# Designing a minibinder against a bacterial regulatory protein

The target was a bacterial regulatory protein, or possibly one domain of it: MKRIPVDTTKLRILAAGQPAPATNPDGSPRLNRAGQALTNVPVLVLAEGGRPESVNVRVPSPVPPLGDLAPLRFTGLVAWHWTLDNGRSGVSLTAEAVHVDGAPKAASAGSR

The starting minibinder had this sequence: SPAAAAALLEEVFMGGEAAANYDLADVDDALGDVDEVFASMSKKQLKELKKGMKKYKKKYGIDEPENEAAYNQLMRSLEKEMRKQ

Here is the predicted structure of the unmutated complex.
Amino acid sequence: MKRIPVDTTKLRILAAGQPAPATNPDGSPRLNRAGQALTNVPVLVLAEGGRPESVNVRVPSPVPPLGDLAPLRFTGLVAWHWTLDNGRSGVSLTAEAVHVDGAPKAASAGSR
Amino acid sequence: SPAAAAALLEEVFMGGEAAANYDLADVDDALGDVDEVFASMSKKQLKELKKGMKKYKKKYGIDEPENEAAYNQLMRSLEKEMRKQ
Repeated sequence: MKRIPVDTTKLRILAAGQPAPATNPDGSPRLNRAGQALTNVPVLVLAEGGRPESVNVRVPSPVPPLGDLAPLRFTGLVAWHWTLDNGRSGVSLTAEAVHVDGAPKAASAGSR
Repeated sequence: SPAAAAALLEEVFMGGEAAANYDLADVDDALGDVDEVFASMSKKQLKELKKGMKKYKKKYGIDEPENEAAYNQLMRSLEKEMRKQ
């Protein structure tokens, strides 16, 4: 039942749609326990030798618009498995942050 | 700690509208060993929590499958502990 860290060093993760705020059915923002608003980031996860998986990753920060299939890097990516009483099951993913892999940093001034 | 986890459950399911915005899957993860938490609560506390959980579901609904799974697991564990006591 516990969340399991995901090793992303052997995965390719690509943007599969635009990030969108996670909302409750009444339209209010969905928050984590720290009160931070959550964003759903649709992605494709590619593992060597495996079938591509289409999933959402939730992060506790705004995410700017993403390019089609932009390569993404998540910090602190974790998974947990859920099972419903009707036998349906799946995996939910969360992360602490997301970045476009290889994108230049905003200030670049921190690079030497 | 079991006491901090019990307080979180009461905040989420018996608190105000702002607490209802919280992601139940995240709440469930923060509780840790749910069976240990419920074992630390009296039968009266469990009964009041069960009432709050039913009221929460009726008022706000459960819309994501991971949140539905978390709610169902919490209710199942709560009812299991109530039967033991």

All structures and outcomes described here were computed from models of the binding interface, and none was measured.

## The target loop around Leu31 and Arg33

Step 1 introduced Asn21→Leu + Tyr22→His into the starting binder, and predicted binding was essentially unchanged. Asn21 had hydrogen-bonded to target Asn24, Ser28 and the Leu31 backbone, while Tyr22 rested against Leu31. Leu21 and His22 only grazed target Leu31 and Arg30, respectively. A new salt bridge from binder Glu64 to target Arg58 may have offset the losses. The starting design remained the parent, the best design so far and the basis for the next step.

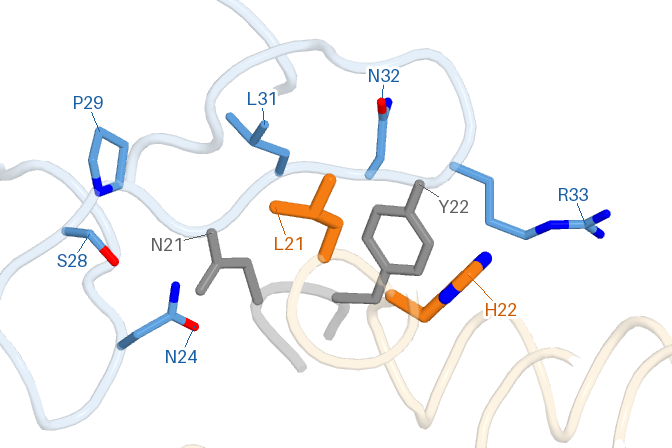
Asn21→Leu + Tyr22→His, with old side chains in gray, new ones in orange, and target residues including Asn24, Ser28 and Leu31 in blue. These views use one predicted model apiece and draw its polar contacts as dashes; the text follows the consensus of the predictions, so the two can differ.

In step 2, Leu8→Lys scored level with the parent and was not kept. Leucine had lain against target Arg33, whereas lysine found no lasting partner. Binder Tyr22 and Asp29 picked up contacts with that arginine, perhaps compensating.

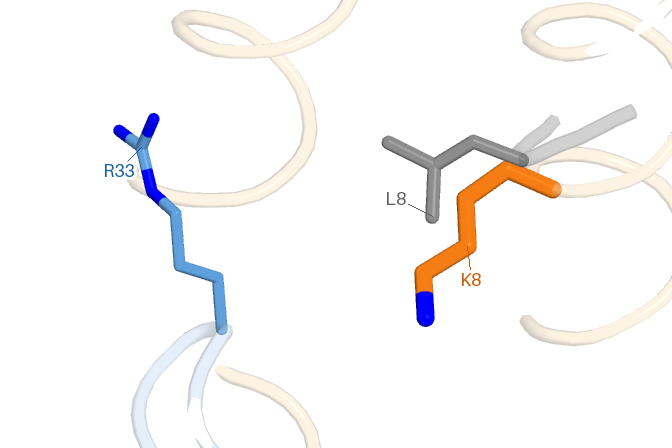
Leu8→Lys, shown with target Arg33.

## The tryptophan surface and its flanking arginines

Step 3, Pro65→Glu, made predicted binding stronger. Proline had touched target Trp82; glutamate kept that contact, reached Leu84 and formed a salt bridge with Arg88. Its methylene groups probably suited the nonpolar patch while carrying a negative charge to the arginine beside it. This variant became the parent.

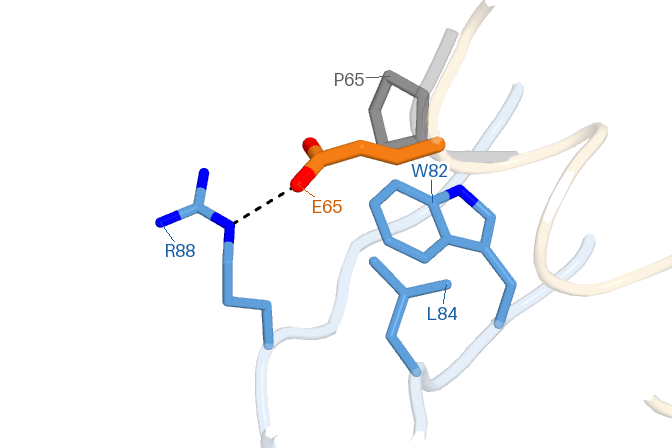
Pro65→Glu, shown with target Trp82, Leu84 and Arg88.

With Asp23→Ile + Glu65→Gln in step 4, computed binding went down, and the parent stayed. Asp23 had formed salt bridges with target Arg30 and Arg58, and Glu65 with target Arg88. The variant could not be placed reliably on the target, so its contacts were unknown. Loss of charge pairing was a plausible cause, but neither substitution could be singled out.

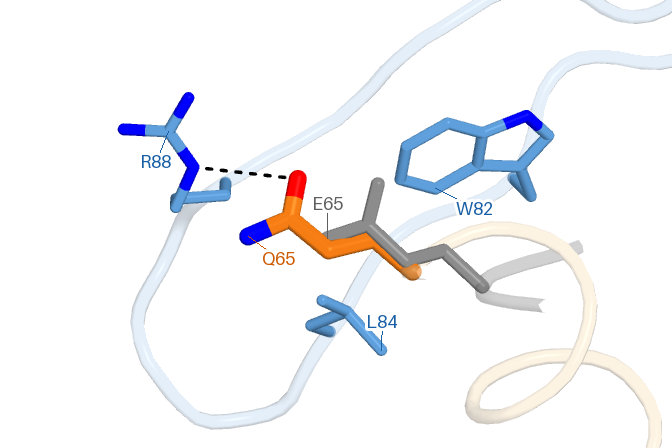
Glu65→Gln, shown with target Trp82, Leu84 and Arg88.

Step 5 tested Asp23→Ser alone, which scored below the parent and was dropped. Serine still touched target Arg30 but lacked aspartate's salt bridges, its contact with Leu38 and its backbone hydrogen bond with Leu31. Binder Asn21 and Asp26 also lost hydrogen bonds, suggesting that the aspartate helped hold this whole segment against the target.

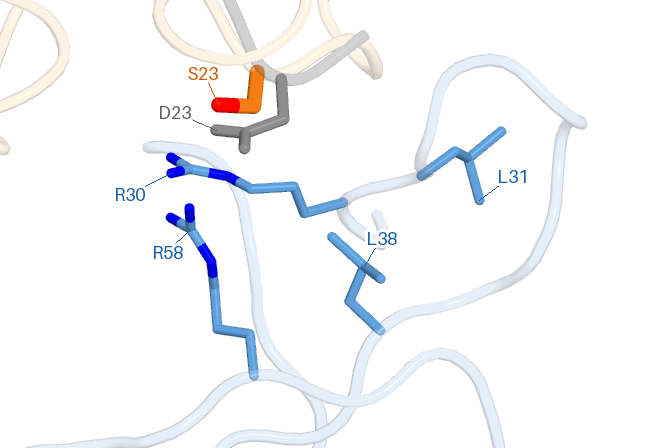
Asp23→Ser, shown with target Arg30, Leu31, Leu38 and Arg58.

Ala25→Gln + Asp63→Tyr, in step 6, left computed binding about where it was and was not adopted. Gln25 touched target Trp80, as alanine had. Tyr63 preserved the contact with target Pro25 but gave up the salt bridge to Arg30, which therefore seemed dispensable in this combination.

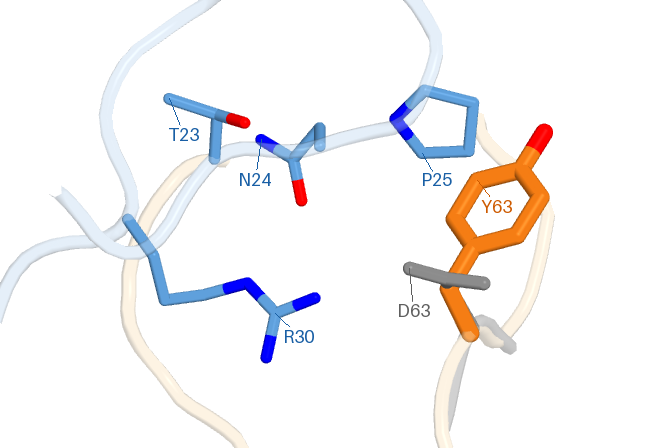
Asp63→Tyr, shown with target Pro25 and Arg30.

After Ala25→Val in step 7, predicted binding was much weaker, and alanine was retained. Alanine had sat against target Trp80, but the valine complex was too uncertain to interpret. Size alone was an unlikely cause, since the longer glutamine had been tolerated. Valine branches at its β-carbon, which may have crowded the interface or strained the binder's helix.

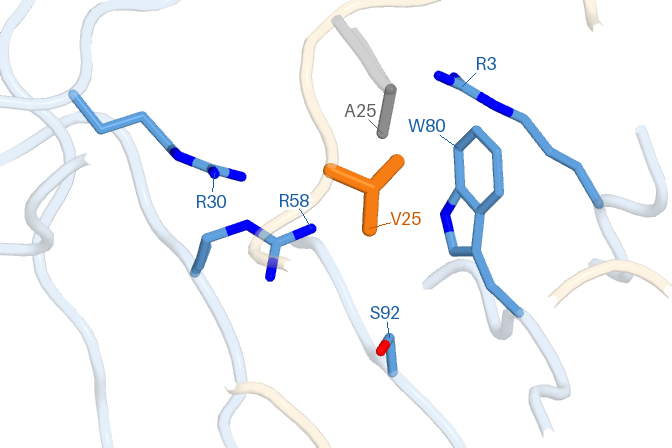
Ala25→Val, shown with target Arg3, Arg58, Trp80 and Ser92.

Step 8, Asn67→Asp, was expected to reduce affinity and was set aside. Asparagine had only brushed target Arg30, and no dependable arrangement emerged for the variant. The contacts did not explain the result, but adding an acid near an arginine evidently guaranteed no benefit.

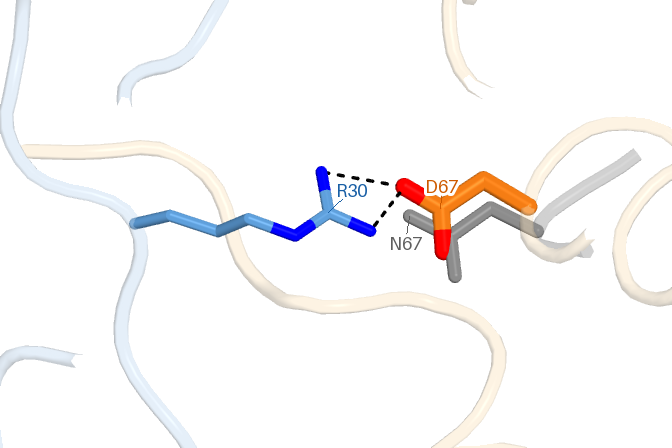
Asn67→Asp, shown with target Arg30.

In step 9, Ala69→Ile scored far below the parent and was discarded. The alanine methyl group had nestled against target Trp82. Isoleucine may have been too bulky for that space, although the modelled complex was not reliable enough to show a clash.

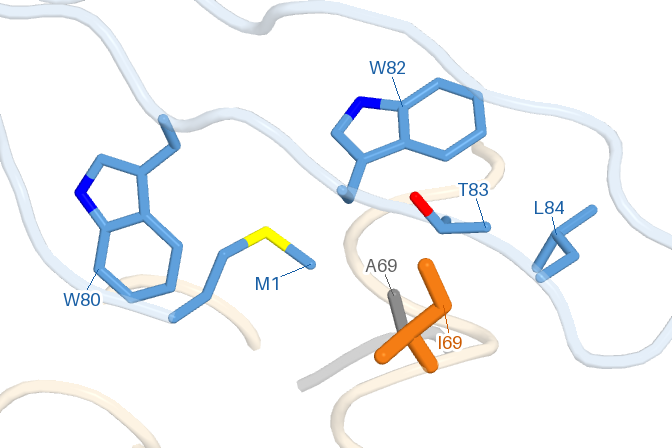
Ala69→Ile, shown with target Trp80, Trp82 and Leu84.

Computed binding went up with Glu66→Gln in step 10. Glutamine kept the contacts with target Trp80 and Trp82 and the hydrogen bond to Ser92, losing the salt bridge to Arg58. Binder Asp23 and Glu64 already paired with that arginine, so a neutral amide may have eased repulsion among the acids, or been less costly to shield from water. Gln66 was carried forward.

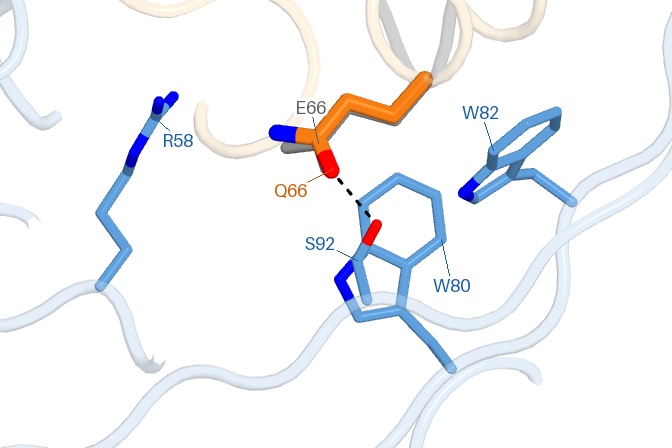
Glu66→Gln, shown with target Arg58, Trp80, Trp82 and Ser92.

## The target's amino terminus and the Asn32 loop

Step 11 combined Asp26→Glu + Asp28→Tyr, and predicted binding was weaker. Glu26 still touched target Asn32 but lost aspartate's contact with Arg33, including a hydrogen bond to its backbone. Tyr28 lay against target Met1 and hydrogen-bonded to its backbone, whereas Asp28 had lacked a consistent partner. Binder Ala25 also lost a backbone hydrogen bond to target Arg3. The losses may have outweighed the gains, though neither substitution was isolated. The parent stood.

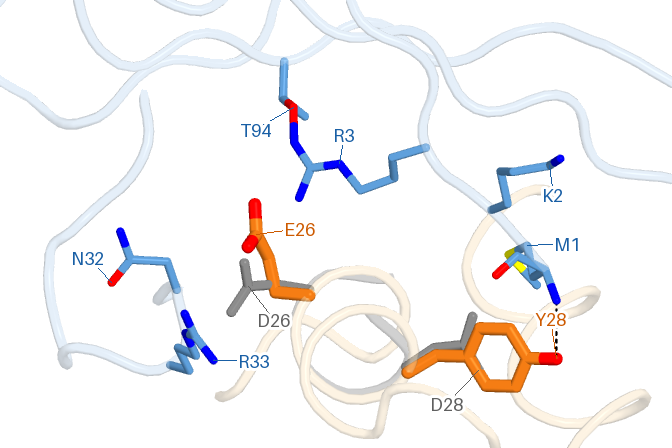
Asp26→Glu + Asp28→Tyr, shown with target Met1, Arg3, Asn32 and Arg33.

Step 12 combined Ala25→Leu + Asp28→Tyr, which was expected to enhance affinity. Both new side chains lay against target Met1 and Trp80, and binder Asp29 also reached Trp80, although position 25 lost its backbone hydrogen bond to target Arg3. Together, leucine and tyrosine probably covered this nonpolar patch more fully than alanine and aspartate had. Both entered the parent.

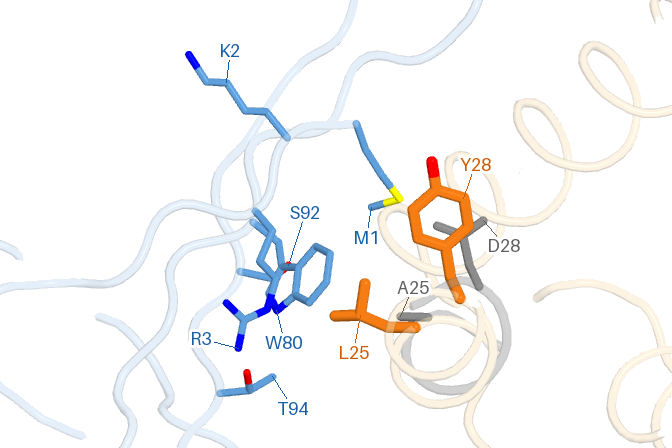
Ala25→Leu + Asp28→Tyr, shown with target Met1, Arg3 and Trp80.

Asp26→Glu + Asn72→Gln scored above the parent in step 13 and replaced it. Glu26 stayed against target Asn32 and traded a hydrogen bond and salt bridge with Arg33 for contact with Leu38. Asn72 had scarcely reached target Leu84 and Asp85; the longer glutamine met both and hydrogen-bonded to the Asp85 backbone. Binder Tyr22 also gained contacts with target Asn32 and Arg33. Extra reach may have helped, but Glu26 had also been part of step 11, so its own contribution remained unclear.

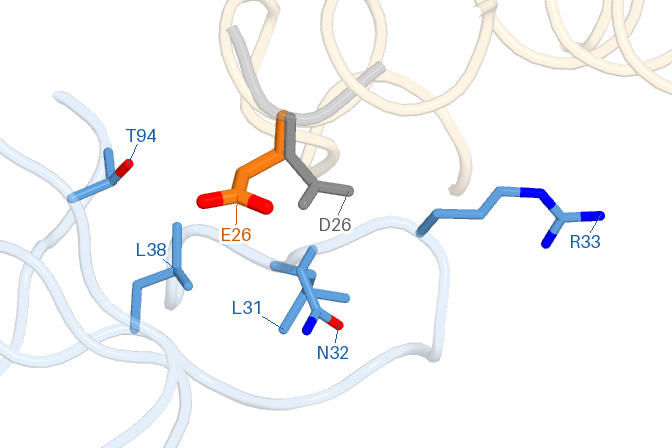
Asp26→Glu, shown with target Asn32, Arg33 and Leu38.

In step 14, Asp29→Tyr sent computed binding sharply down and was rejected. Tyrosine still touched target Trp80 and lay along Arg3, but offered that arginine a hydrogen bond in place of a salt bridge. Binder Ala70 also lost contact with target Met1. The site appeared to favor a compact, negatively charged side chain.

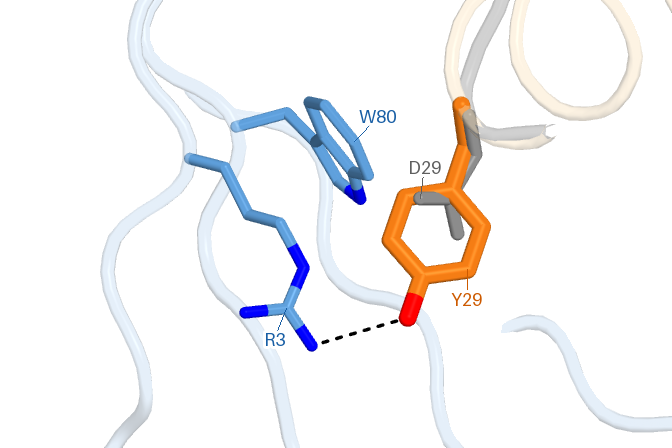
Asp29→Tyr, shown with target Arg3 and Trp80.

Predicted binding was far weaker with Leu25→Ile + Asp29→Gln in step 15, and neither was kept. Ile25 touched target Met1 and Trp80, as leucine had, while Gln29 retained contact with Trp80 but lost the Arg3 salt bridge. Binder Glu26, Tyr28 and Ala70 also lost contacts. The result fitted both earlier inferences, against β-branching at position 25 and for charge at position 29, without separating them.

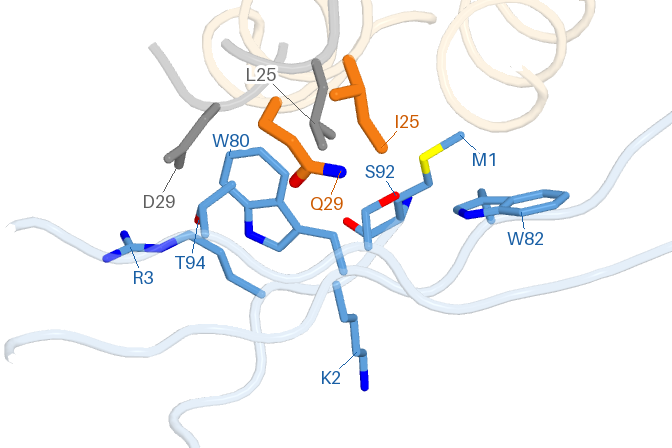
Leu25→Ile + Asp29→Gln, shown with target Met1, Arg3 and Trp80.

## The Arg33 and Trp82 sides of the interface

Step 16, Leu8→Ile + Gln66→Glu, scored below the parent, which was retained. Ile8 preserved the contact with target Arg33, and Glu66 those with target Trp82 and Ser92. Elsewhere, binder Glu26 and Glu64 no longer rested against target Leu38 and Arg30, respectively. In light of step 10, the restored charge at position 66 was the likelier cause, though Ile8 could have contributed.

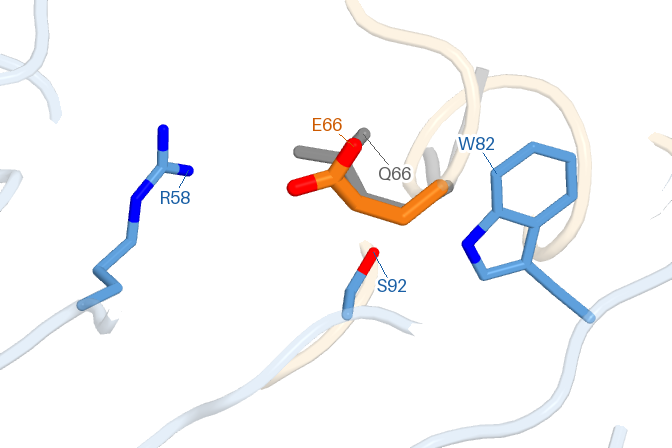
Gln66→Glu, shown with target Arg58, Trp82 and Ser92.

Glu11→Lys, in step 17, made no appreciable difference to predicted binding and was not carried forward. Glutamate had only skimmed target Arg33, and lysine made no persistent contact. The position was probably too peripheral for its charge to matter.

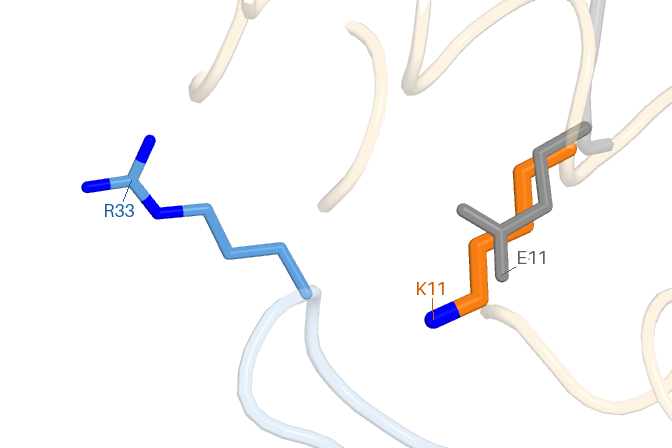
Glu11→Lys, shown with target Arg33.

Step 18, Glu26→Asp + Glu65→Arg, was expected to reduce affinity greatly and was discarded. Asp26 regained the hydrogen bond to the target's Arg33 backbone but lost contact with Leu38. Arg65 still touched target Trp82, yet placed a positive charge beside Arg88 where a salt bridge had been. Repulsion was the likeliest explanation, since earlier parents had carried Asp26, but the two substitutions were not tested separately.

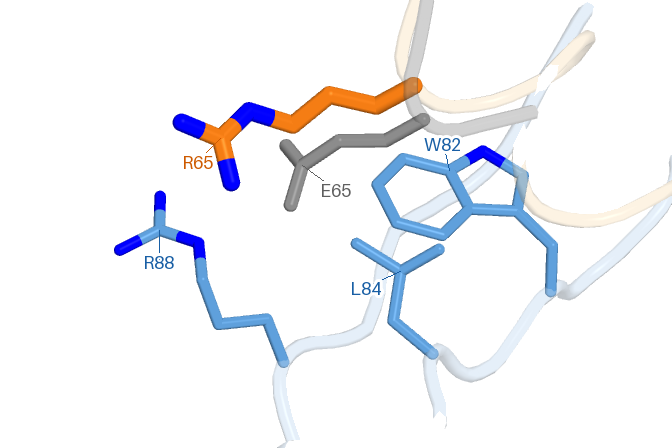
Glu65→Arg, shown with target Trp82, Leu84 and Arg88.

## The whole interface

The best design was the parent from step 13, carrying Ala25→Leu + Asp26→Glu + Asp28→Tyr + Pro65→Glu + Glu66→Gln + Asn72→Gln. Its predicted binding was far stronger than that of the starting design, and its interface was modelled with confidence.

Its sequence was: SPAAAAALLEEVFMGGEAAANYDLLEVYDALGDVDEVFASMSKKQLKELKKGMKKYKKKYGIDEEQNEAAYQQLMRSLEKEMRKQ

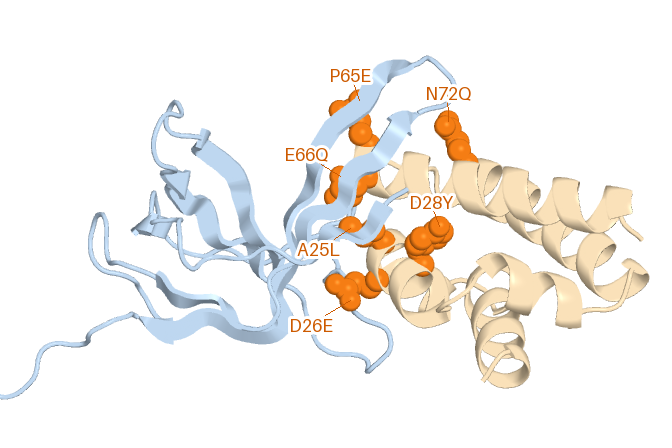
The final complex, with the target in pale blue, the binder in pale orange and the side chains that differ from the start as orange spheres.

The predictions favored acidic side chains at particular binder positions: Asp23 facing target Arg30 and Arg58, Asp29 facing target Arg3, and Glu65 facing target Arg88. Every variant that removed one of these had weaker computed binding. Negative charge was not favored everywhere, however, since neutral amides scored above acids at binder positions 66 and 67.

Against the target's Met1 and Trp80, the models favored binder Leu25 together with Tyr28, while against target Trp82 they preferred a small alanine to isoleucine at position 69. Binder Glu26 and Gln72, longer polar side chains that reached target Leu38 and Asp85, respectively, were favored as a pair. The predictions argued most strongly against β-branching at position 25, added bulk at 69, loss of the acid at 29 and, probably, a positive charge at 65.